The target is an HMA domain-containing protein from Chloroflexota.

Target sequence: MHQLIIFDIPALHCDGCIDSLKSVLENFPGISLVAGDLESLTLSVSYDESSITPEAIKLQLAAVGYVVAGTQFPNN

Starting minibinder sequence: SPVYAFKEMEGIIAEKESEDDDNYTFLVTDKDTGETLTMYVNKNNDFATKDPDKFAADDEVKAAALGPGTDYWAGLFIKAN

A model of the two together, with the target as the first chain:
């Protein structure tokens, strides 16, 4: 039921930005892990497919100023 | 049935219900639908007004939140007036 998705977010330039996005997304019960990487400008999100969709997560990120430019689905 | 978990709205503060270690809780009436929703706002959320005393009953708020039904976890939650 849980899937991992990686969002490419060009605006992701600081550790404080990652902490703020974690506070937004991890507060929702269907999101269990949020991790950022400043070198690749990506946000990794583990979420419950039955509770939320990648589209809803992207809309929330855009609403707080972090537009997703690309999506990666790690296949494992 | 599909769960639609993103909601963007303008609302009116009906009540600040409670708080715990992690969240402030507001009752917010959606200006378009008239439905009153429970909004959870994380105390560490930098995209929200953090001082609950800055919200009063009948104040307008702009919100973007995740959830289904009547319980939403806010990402954006700012005083609009």
């Amino acid at each position: 039921m849980h899937q991992l998705i990686i969002f490419d977010i060009p605006a992701l330039h600081c550790d404080g930005c990652i902490d703020s996005l974690k506070s937004v997304l991890e507060n929702f019960p269907g999101i269990s892990l949020v991790a950022g990487d400043l070198e690749s400008l990506t946000l990794s999100v583990s979420y419950d497919e039955s509770s939320i969709t990648p589209e809803a997560i992207k809309l929330q990120l855009a609403a707080v100023g972090y537009v997703v430019a690309g999506t990666q689905f790690p296949n494992n | 049935s599909p769960v639609y978990a993103f909601k963007e709205m303008e609302g009116i503060i009906a009540e600040k219900e409670s708080e715990d270690d992690d969240n402030y809780t507001f009752l917010v009436t959606d200006k378009d639908t008239g439905e009153t929703l429970t909004m959870y706002v994380n105390k560490n959320n930098d995209f929200a007004t953090k001082d609950p005393d800055k919200f009063a009953a009948d104040d307008e708020v702009k919100a973007a939140a995740l959830g289904p039904g009547t319980d939403y976890w806010a990402g954006l939650f700012i005083k609009a007036n």

All structures here are computed, and every effect on binding is an estimate that no experiment has checked.

## Trial 1

Q: What does N42D+F47T+L66Y+W73Y do? The binder's Asn42 hydrogen-bonds to target Asn27, and its Phe47 lies against target Ser20, Leu21, Val24, Val64 and Tyr66. Binder Leu66 meets the target's Phe28, Ile52, Ala56 and Gln60, while binder Trp73 covers its Asn27, Phe28 and Pro29.

A: Predicted binding is much weaker, and the variant cannot be placed reliably on the target. Threonine probably leaves much of a hydrophobic patch uncovered, but any of these swaps could contribute. The starting design remains the baseline.

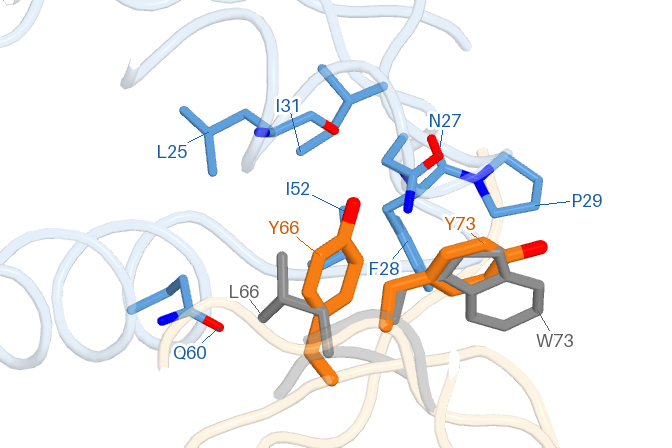
L66Y and W73Y overlaid on the baseline pose near target Asn27, Phe28, Pro29 and Ile52, with old side chains gray, new ones orange and target residues blue. Here and below, any dashes link polar atoms that lie close in one sampled model; only those that persist from model to model count as bonds in the text.

## Trial 2

Q: Binder Ile13, in the first strand, has no lasting contact with the target. Does I13V matter?

A: Predicted binding is essentially unchanged, so the baseline stays. Valine, another branched residue suited to strands, also stays clear of the target.

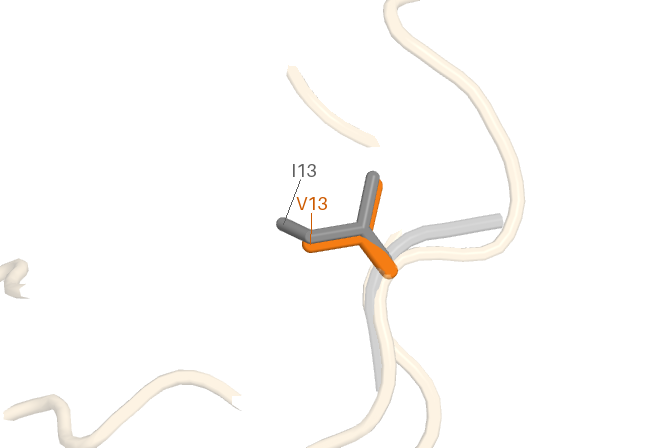
I13V, with no target residue near enough to show.

## Trial 3

Q: How does A5L+G75T fare? Binder Ala5 rests against target Ile52, and the backbone of binder Gly75 hydrogen-bonds to target Gln60.

A: The pair gives weaker predicted binding and is dropped. Thr75 bonds to Gln60 and reaches target Val24, but Leu5 loses Ile52 and binder Phe6 leaves target Ala56. New contacts form elsewhere, so the bulkier residues may shift the binder without improving its fit.

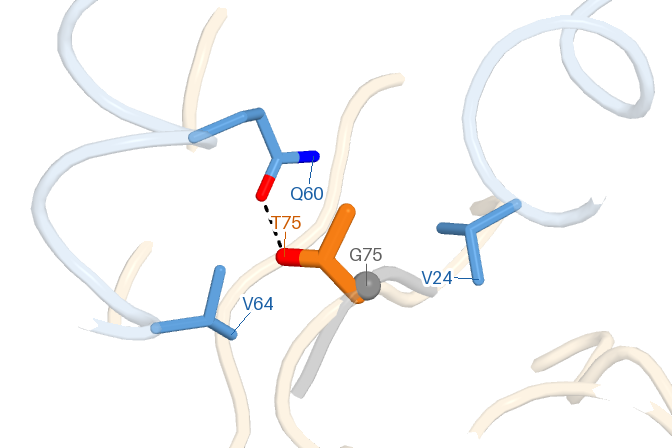
G75T beside target Val24, Gln60 and Val64.

## Trial 4

Q: Binder Phe6 lies along the target helix bearing Ala56, Leu59, Gln60 and Ala63, and binder Gly75 bonds to that same Gln60. What follows from F6Y+G75R?

A: Predicted binding is far weaker, with no dependable bound arrangement. A hydroxyl may suit this largely nonpolar surface poorly, or arginine may crowd the space glycine leaves. Neither swap is kept.

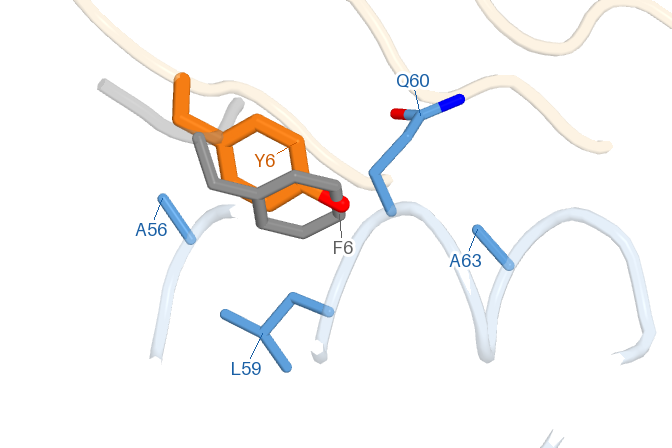
F6Y beside target Ala56, Leu59, Gln60 and Ala63.

## Trial 5

Q: What about K7R, at a first-strand binder lysine that makes no regular target contact?

A: Predicted binding is stronger, and this becomes the baseline. Arg7 keeps the positive charge and forms no lasting target contact either, so the contacts do not explain the gain.

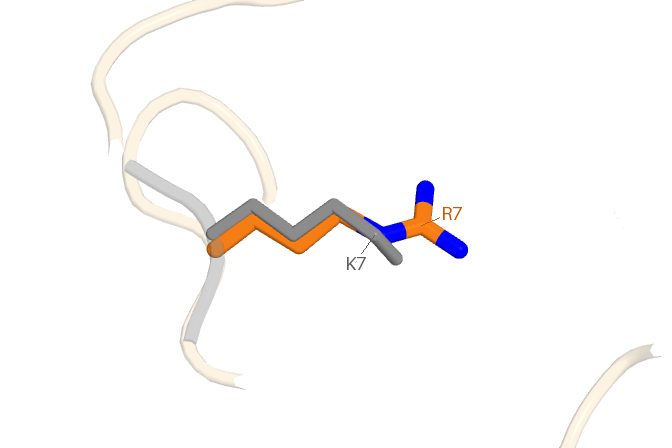
K7R, with no target residue close enough to draw.

## Trial 6

Q: What happens with V41G+A64S+A65L+L66F? Binder Val41 grazes target Asn27. In the binder's fourth strand, Ala64 brushes target Gln60 and Ala63, the Ala65 backbone bonds to Gln60, and Leu66 sits among target Phe28, Ile52, Ala56 and Gln60.

A: The result is much weaker predicted binding and an uncertain placement, so the baseline holds. Glycine could loosen the binder's sheet, while the larger side chains could push it away from Gln60.

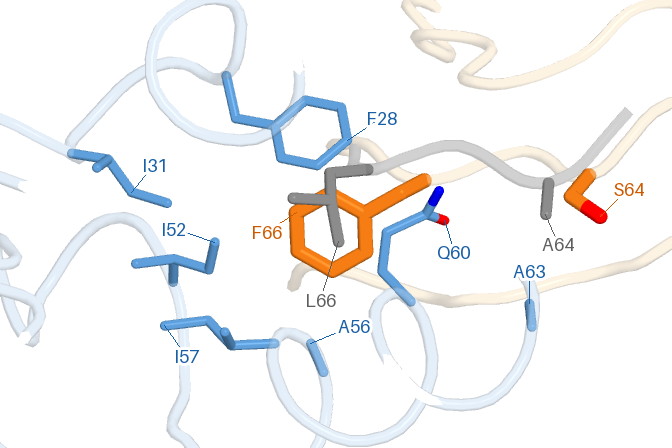
L66F and A64S near target Phe28, Ile52, Ala56, Gln60 and Ala63.

## Trial 7

Q: Binder Ser1 has no steady partner on the target, and loop residue Asn44 just brushes target Ser23. What does S1N+N44K bring?

A: Predicted binding is weaker, and both swaps are discarded. Asn1 stays free and Lys44 still only brushes Ser23, while binder Gly75 loses its bond to target Gln60. These small changes offer no clear explanation.

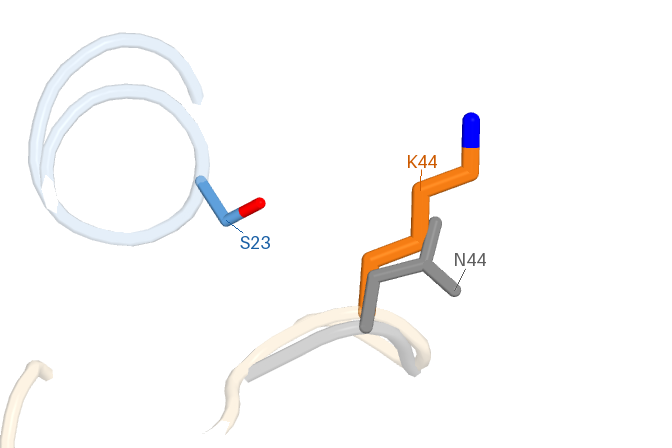
N44K beside target Ser23.

## Trial 8

Q: How does A5H+D46N+L66Y+G75R compare? Binder Ala5 now lightly touches target Ile52 and Ala56, and binder Asp46 hydrogen-bonds to target Ser20. The binder's Leu66 and Gly75 both contact target Gln60.

A: Predicted binding is far weaker, with no trustworthy pose, and nothing carries forward. Crowding is plausible, since three positions near the same target helix grow larger, though Asp46's lost charge may also count.

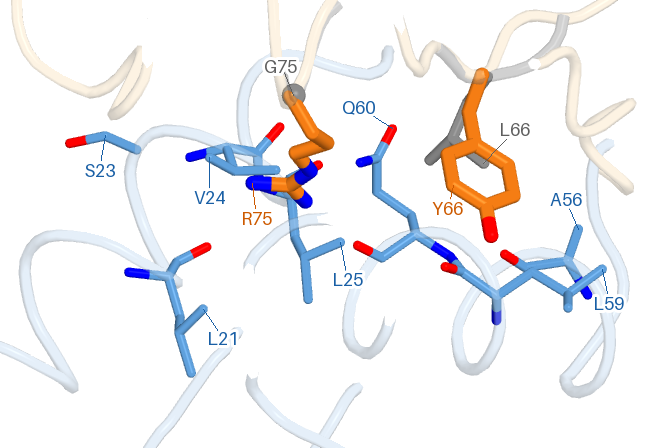
L66Y and G75R overlaid on the baseline pose near target Val24, Ala56, Leu59 and Gln60.

## Trial 9

Q: Binder Ile13 lies away from the target, while Pro68, in the fourth strand, grazes target Ser51. What comes of I13V+P68A?

A: This pair makes predicted binding stronger and forms the new baseline. Neither new residue holds a target contact, but binder Tyr4 now meets target Phe28 and Ser51, bonding backbone to backbone with the latter. Binder Leu66 gives up target Ile52, and Gly75 its bond to target Gln60.

Since I13V was neutral on the starting design, P68A is the likelier cause. Removing proline's rigid ring may let Tyr4 settle against the target.

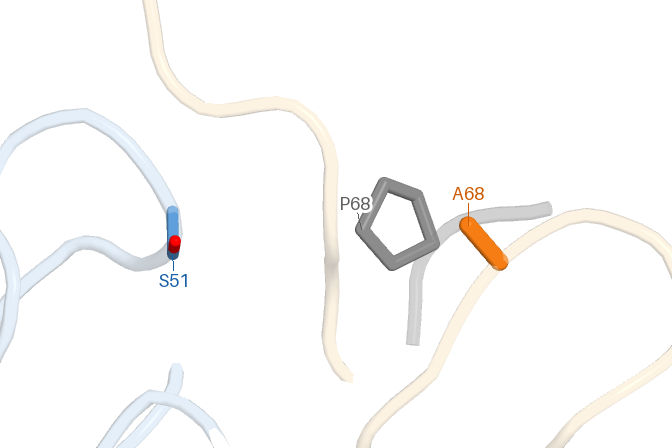
P68A near target Ser51.

## Trial 10

Q: The backbone of binder Ala65 bonds to target Gln60, and binder Leu76 skims target Gln60, Ala63 and Val64. What is the effect of A65K+L76V?

A: Predicted binding is weaker, leaving the baseline in place. Val76 keeps the light contacts, but Lys65 and neighboring Ala64 both lose their bonds to Gln60. Binder Asn23 also loses its bond to target Asn27. The long lysine may keep its strand from approaching closely.

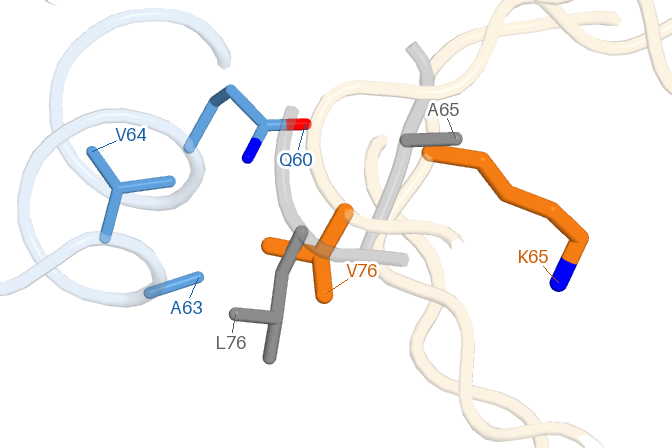
L76V and A65K beside target Gln60, Ala63 and Val64.

## Trial 11

Q: What does N42K+N44D+F55L+D71E change? Binder Asn42 bonds to target Asn27, and binder Asn44 grazes target Ser23. The binder's Phe55 and Asp71 have no lasting target contacts.

A: Predicted binding is stronger, and all four swaps enter the baseline. Lys42 and Asp44 both hydrogen-bond to Ser23, with Lys42 still lying against Asn27. Binder Tyr4 gains target Pro29 and Asn45 gains target Val24, while Phe6 leaves target Ala56. Leu55 and Glu71 stay off the interface.

A serine hydroxyl can accept a hydrogen bond from lysine and donate one to aspartate. That pairing may explain the gain, although no swap is tested alone.

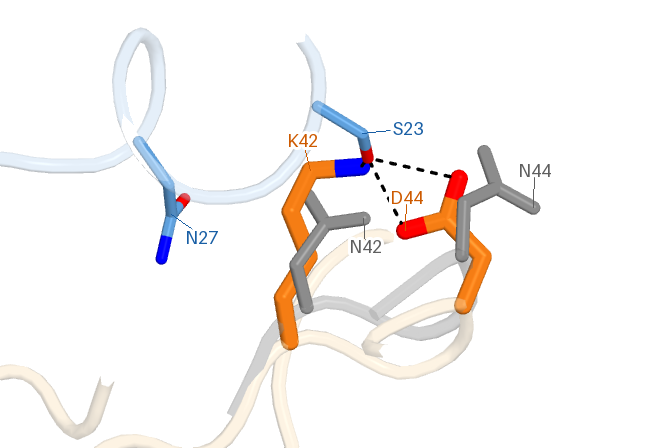
N42K and N44D beside target Ser23 and Asn27.

## Trial 12

Q: How does Y4F+K42D+F47Y+L66F turn out? Binder Tyr4 contacts target Pro29 and Ser51, and Lys42 bonds to target Ser23. The binder's Phe47 and Leu66 cover the patches around target Val24 and Phe28, respectively.

A: Much weaker predicted binding results, with no reliable docking, and the variant is dropped. Asp42 might repel binder Asp44, and Tyr47 would bring a hydroxyl into mostly hydrophobic surroundings, but the causes cannot be separated.

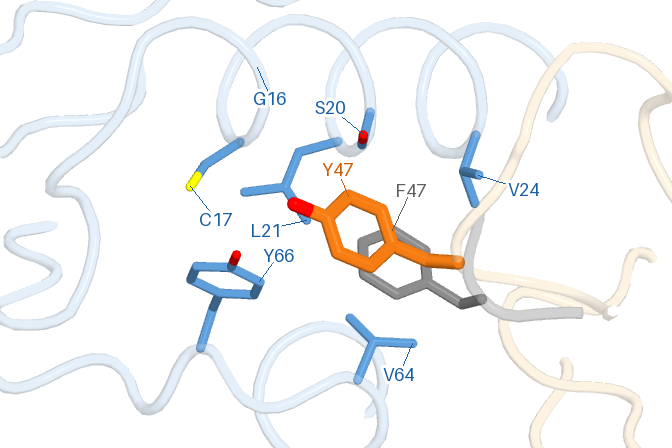
F47Y overlaid on the baseline pose near target Ser20, Leu21, Val24, Val64 and Tyr66.

## Trial 13

Q: Binder Tyr4 rests on target Pro29 and Ser51, while binder Asp46 bonds to target Ser20. What does Y4W+D46E do?

A: It leaves predicted binding weaker and is not adopted. Trp4 keeps the backbone bond to Ser51 and spreads over target Phe28, Pro29 and Ile52. Glu46 touches Ser20 without hydrogen-bonding, perhaps because its extra carbon carries the carboxylate too far.

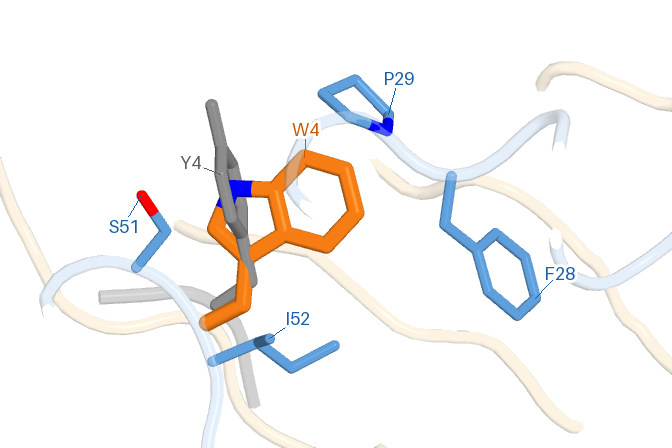
Y4W beside target Phe28, Pro29, Ser51 and Ile52.

## Trial 14

Q: What follows from K42N+D46K+P52A+W73Y? Binder Lys42 and Asp46 bond to target Ser23 and Ser20, respectively. Binder Trp73 covers target Phe28 and Pro29, and binder Pro52 lies off the interface.

A: Predicted binding is far weaker, so the baseline stands. Asn42 bonds to target Asn27 instead, Lys46 makes no hydrogen bond to Ser20, and binder Asp44 loses its bond to Ser23. Ala52 stays clear, and Tyr73 keeps the tryptophan's partners and adds Asn27. Losing the bonds to the serines is a plausible cause.

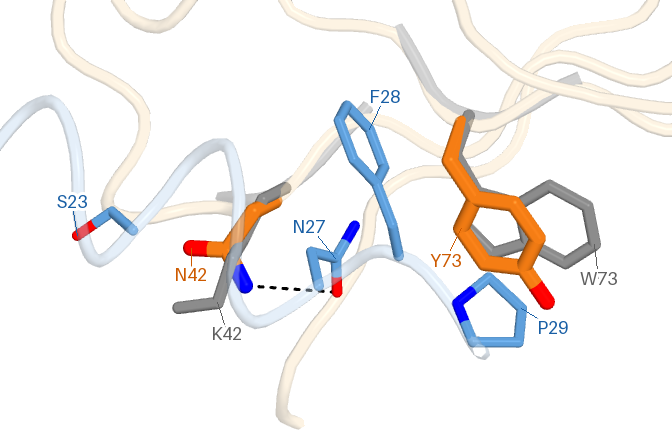
W73Y and K42N near target Ser23, Asn27, Phe28 and Pro29.

## Trial 15

Q: How does Y4Q+F47L+A65N+L66F fare? The binder's Tyr4 touches target Pro29 and Ser51, and its Phe47 covers the patch around target Val24. Binder Ala65 bonds to target Gln60, and Leu66 touches target Phe28, Ala56 and Gln60.

A: Predicted binding becomes much weaker, and none of the swaps is kept. Gln4 retains only the backbone bond to Ser51, Leu47 loses Val24, and Asn65 loses the Gln60 bond. Binder Lys42 and Asp44 also stop bonding to target Ser23. Phe66 adds target Ile52, but the scattered losses apparently outweigh such gains.

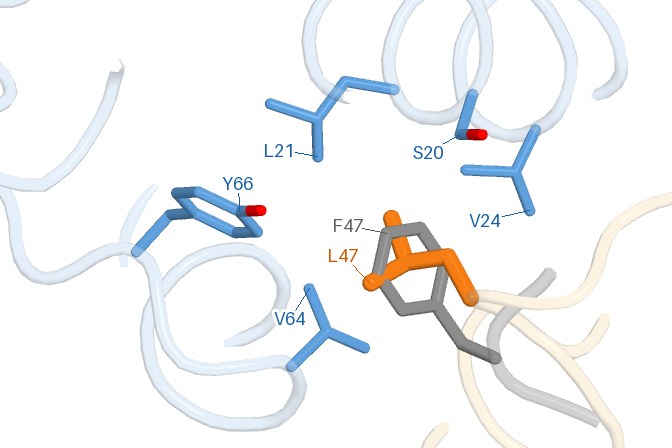
F47L among target Ser20, Leu21, Val24, Val64 and Tyr66.

## Trial 16

Q: Binder Trp73, in the fifth strand, lies over target Phe28 and Pro29. What does W73L do alone?

A: Predicted binding is far weaker, and tryptophan stays. Leu73 touches target Asn27 and Phe28 but misses Pro29. The binder also loses the bonds from its Asn23 to Asn27 and from its Lys42 to target Ser23. A broad aromatic face probably covers the proline and steadies nearby contacts in a way leucine cannot.

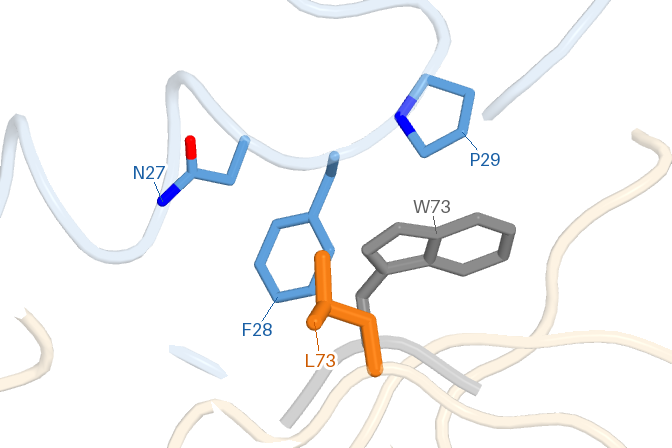
W73L beside target Asn27, Phe28 and Pro29.

## Trial 17

Q: Binder Phe47 reaches from a loop to target Ser20, Leu21, Val24, Val64 and Tyr66. How does F47M compare?

A: Methionine gives weaker predicted binding and is set aside. It keeps those partners except Leu21. Binder Lys42 loses its bond to target Ser23 and Tyr4 leaves target Pro29, although the binder's N-terminus finds new contacts. A flexible chain probably fills this patch less snugly than a flat ring.

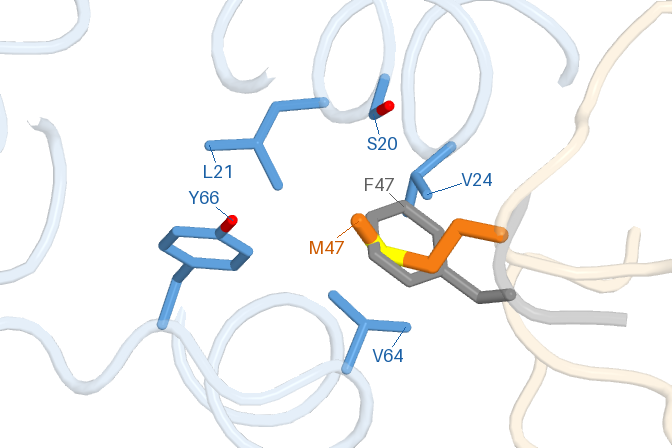
F47M among target Ser20, Leu21, Val24, Val64 and Tyr66.

## Trial 18

Q: Binder Asn45, in the same loop, leans on target Val24. What is the effect of N45D?

A: Predicted binding is about the same, and the baseline keeps asparagine. Asp45 still touches Val24, and binder Leu66 regains target Ile52. The contact at position 45 seems to depend more on shape than on charge.

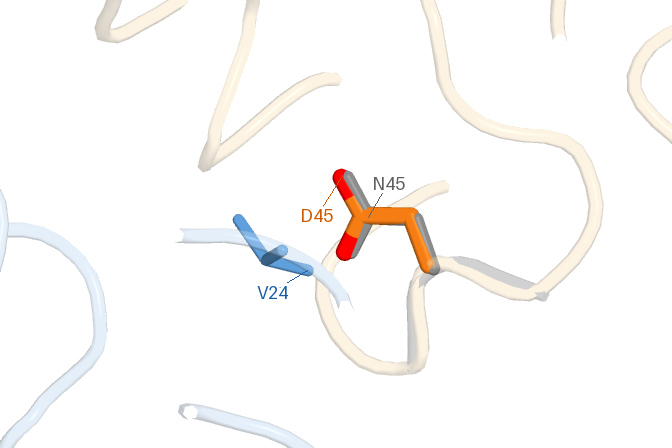
N45D beside target Val24.

## Trial 19

Q: What does Y4L+K42R+N45D+A64V produce? Binder Tyr4 meets target Pro29 and Ser51, and Asn45 touches target Val24. Binder Lys42 bonds to target Ser23, and the Ala64 backbone to target Gln60.

A: Predicted binding is much weaker, with the binder's position unresolved, and the variant is dropped. N45D was neutral alone, so the lost ring at position 4 or the added bulk at 42 and 64 is more likely responsible.

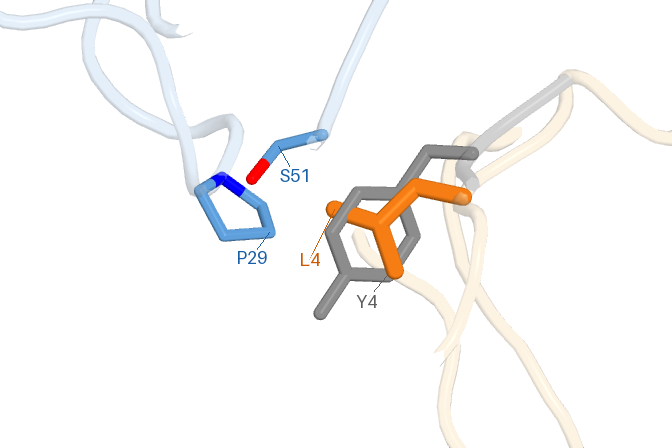
Y4L overlaid on the baseline pose near target Pro29 and Ser51.

## What the target favors

The best design is the baseline from trial 11, carrying K7R+I13V+N42K+N44D+F55L+P68A+D71E. Its modeled interface is confident, and its predicted binding is much stronger than the starting design's.

Final sequence: SPVYAFREMEGIVAEKESEDDDNYTFLVTDKDTGETLTMYVKKDNDFATKDPDKLAADDEVKAAALGAGTEYWAGLFIKAN

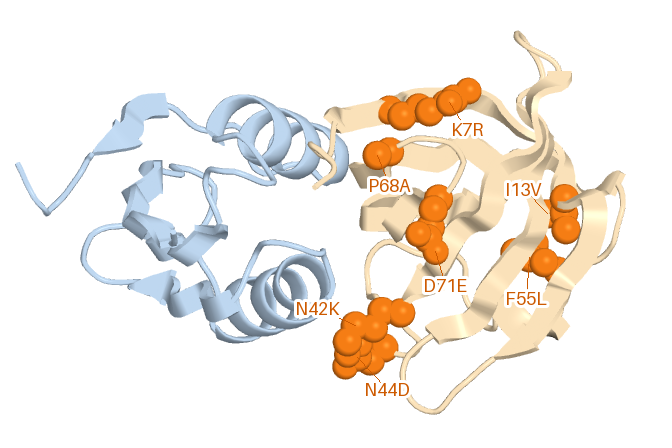
The final complex, with the target pale blue, the binder pale orange and side chains that differ from the start as orange spheres.

The predictions favor aromatic anchors on the target's hydrophobic patches. The clearest cases, each tested by a single swap, are binder Trp73 over target Phe28 and Pro29, and binder Phe47 against target Leu21, Val24, Val64 and Tyr66. Binder Tyr4, Phe6 and Leu66 extend the contact surface, though they were changed only in combinations.

Along the target helix bearing Ser20, Ser23 and Asn27, the predictions favor polar partners of suitable length. Binder Asp46 serves Ser20, Lys42 and Asp44 serve Ser23, and Asn23 serves Asn27. Binder position 45 accepts asparagine or aspartate. Near target Gln60, small residues at binder positions 64 and 65 appear to let the backbone hydrogen-bond. Arg7 is also favored, for reasons the contacts leave open, and so, probably, is alanine over proline at 68.

The predictions argue against leucine at binder position 73 and methionine at 47. More tentatively, because the evidence comes from combined swaps, they argue against replacing Asp46 or adding bulk at binder positions 5, 64, 65, 66 and 75.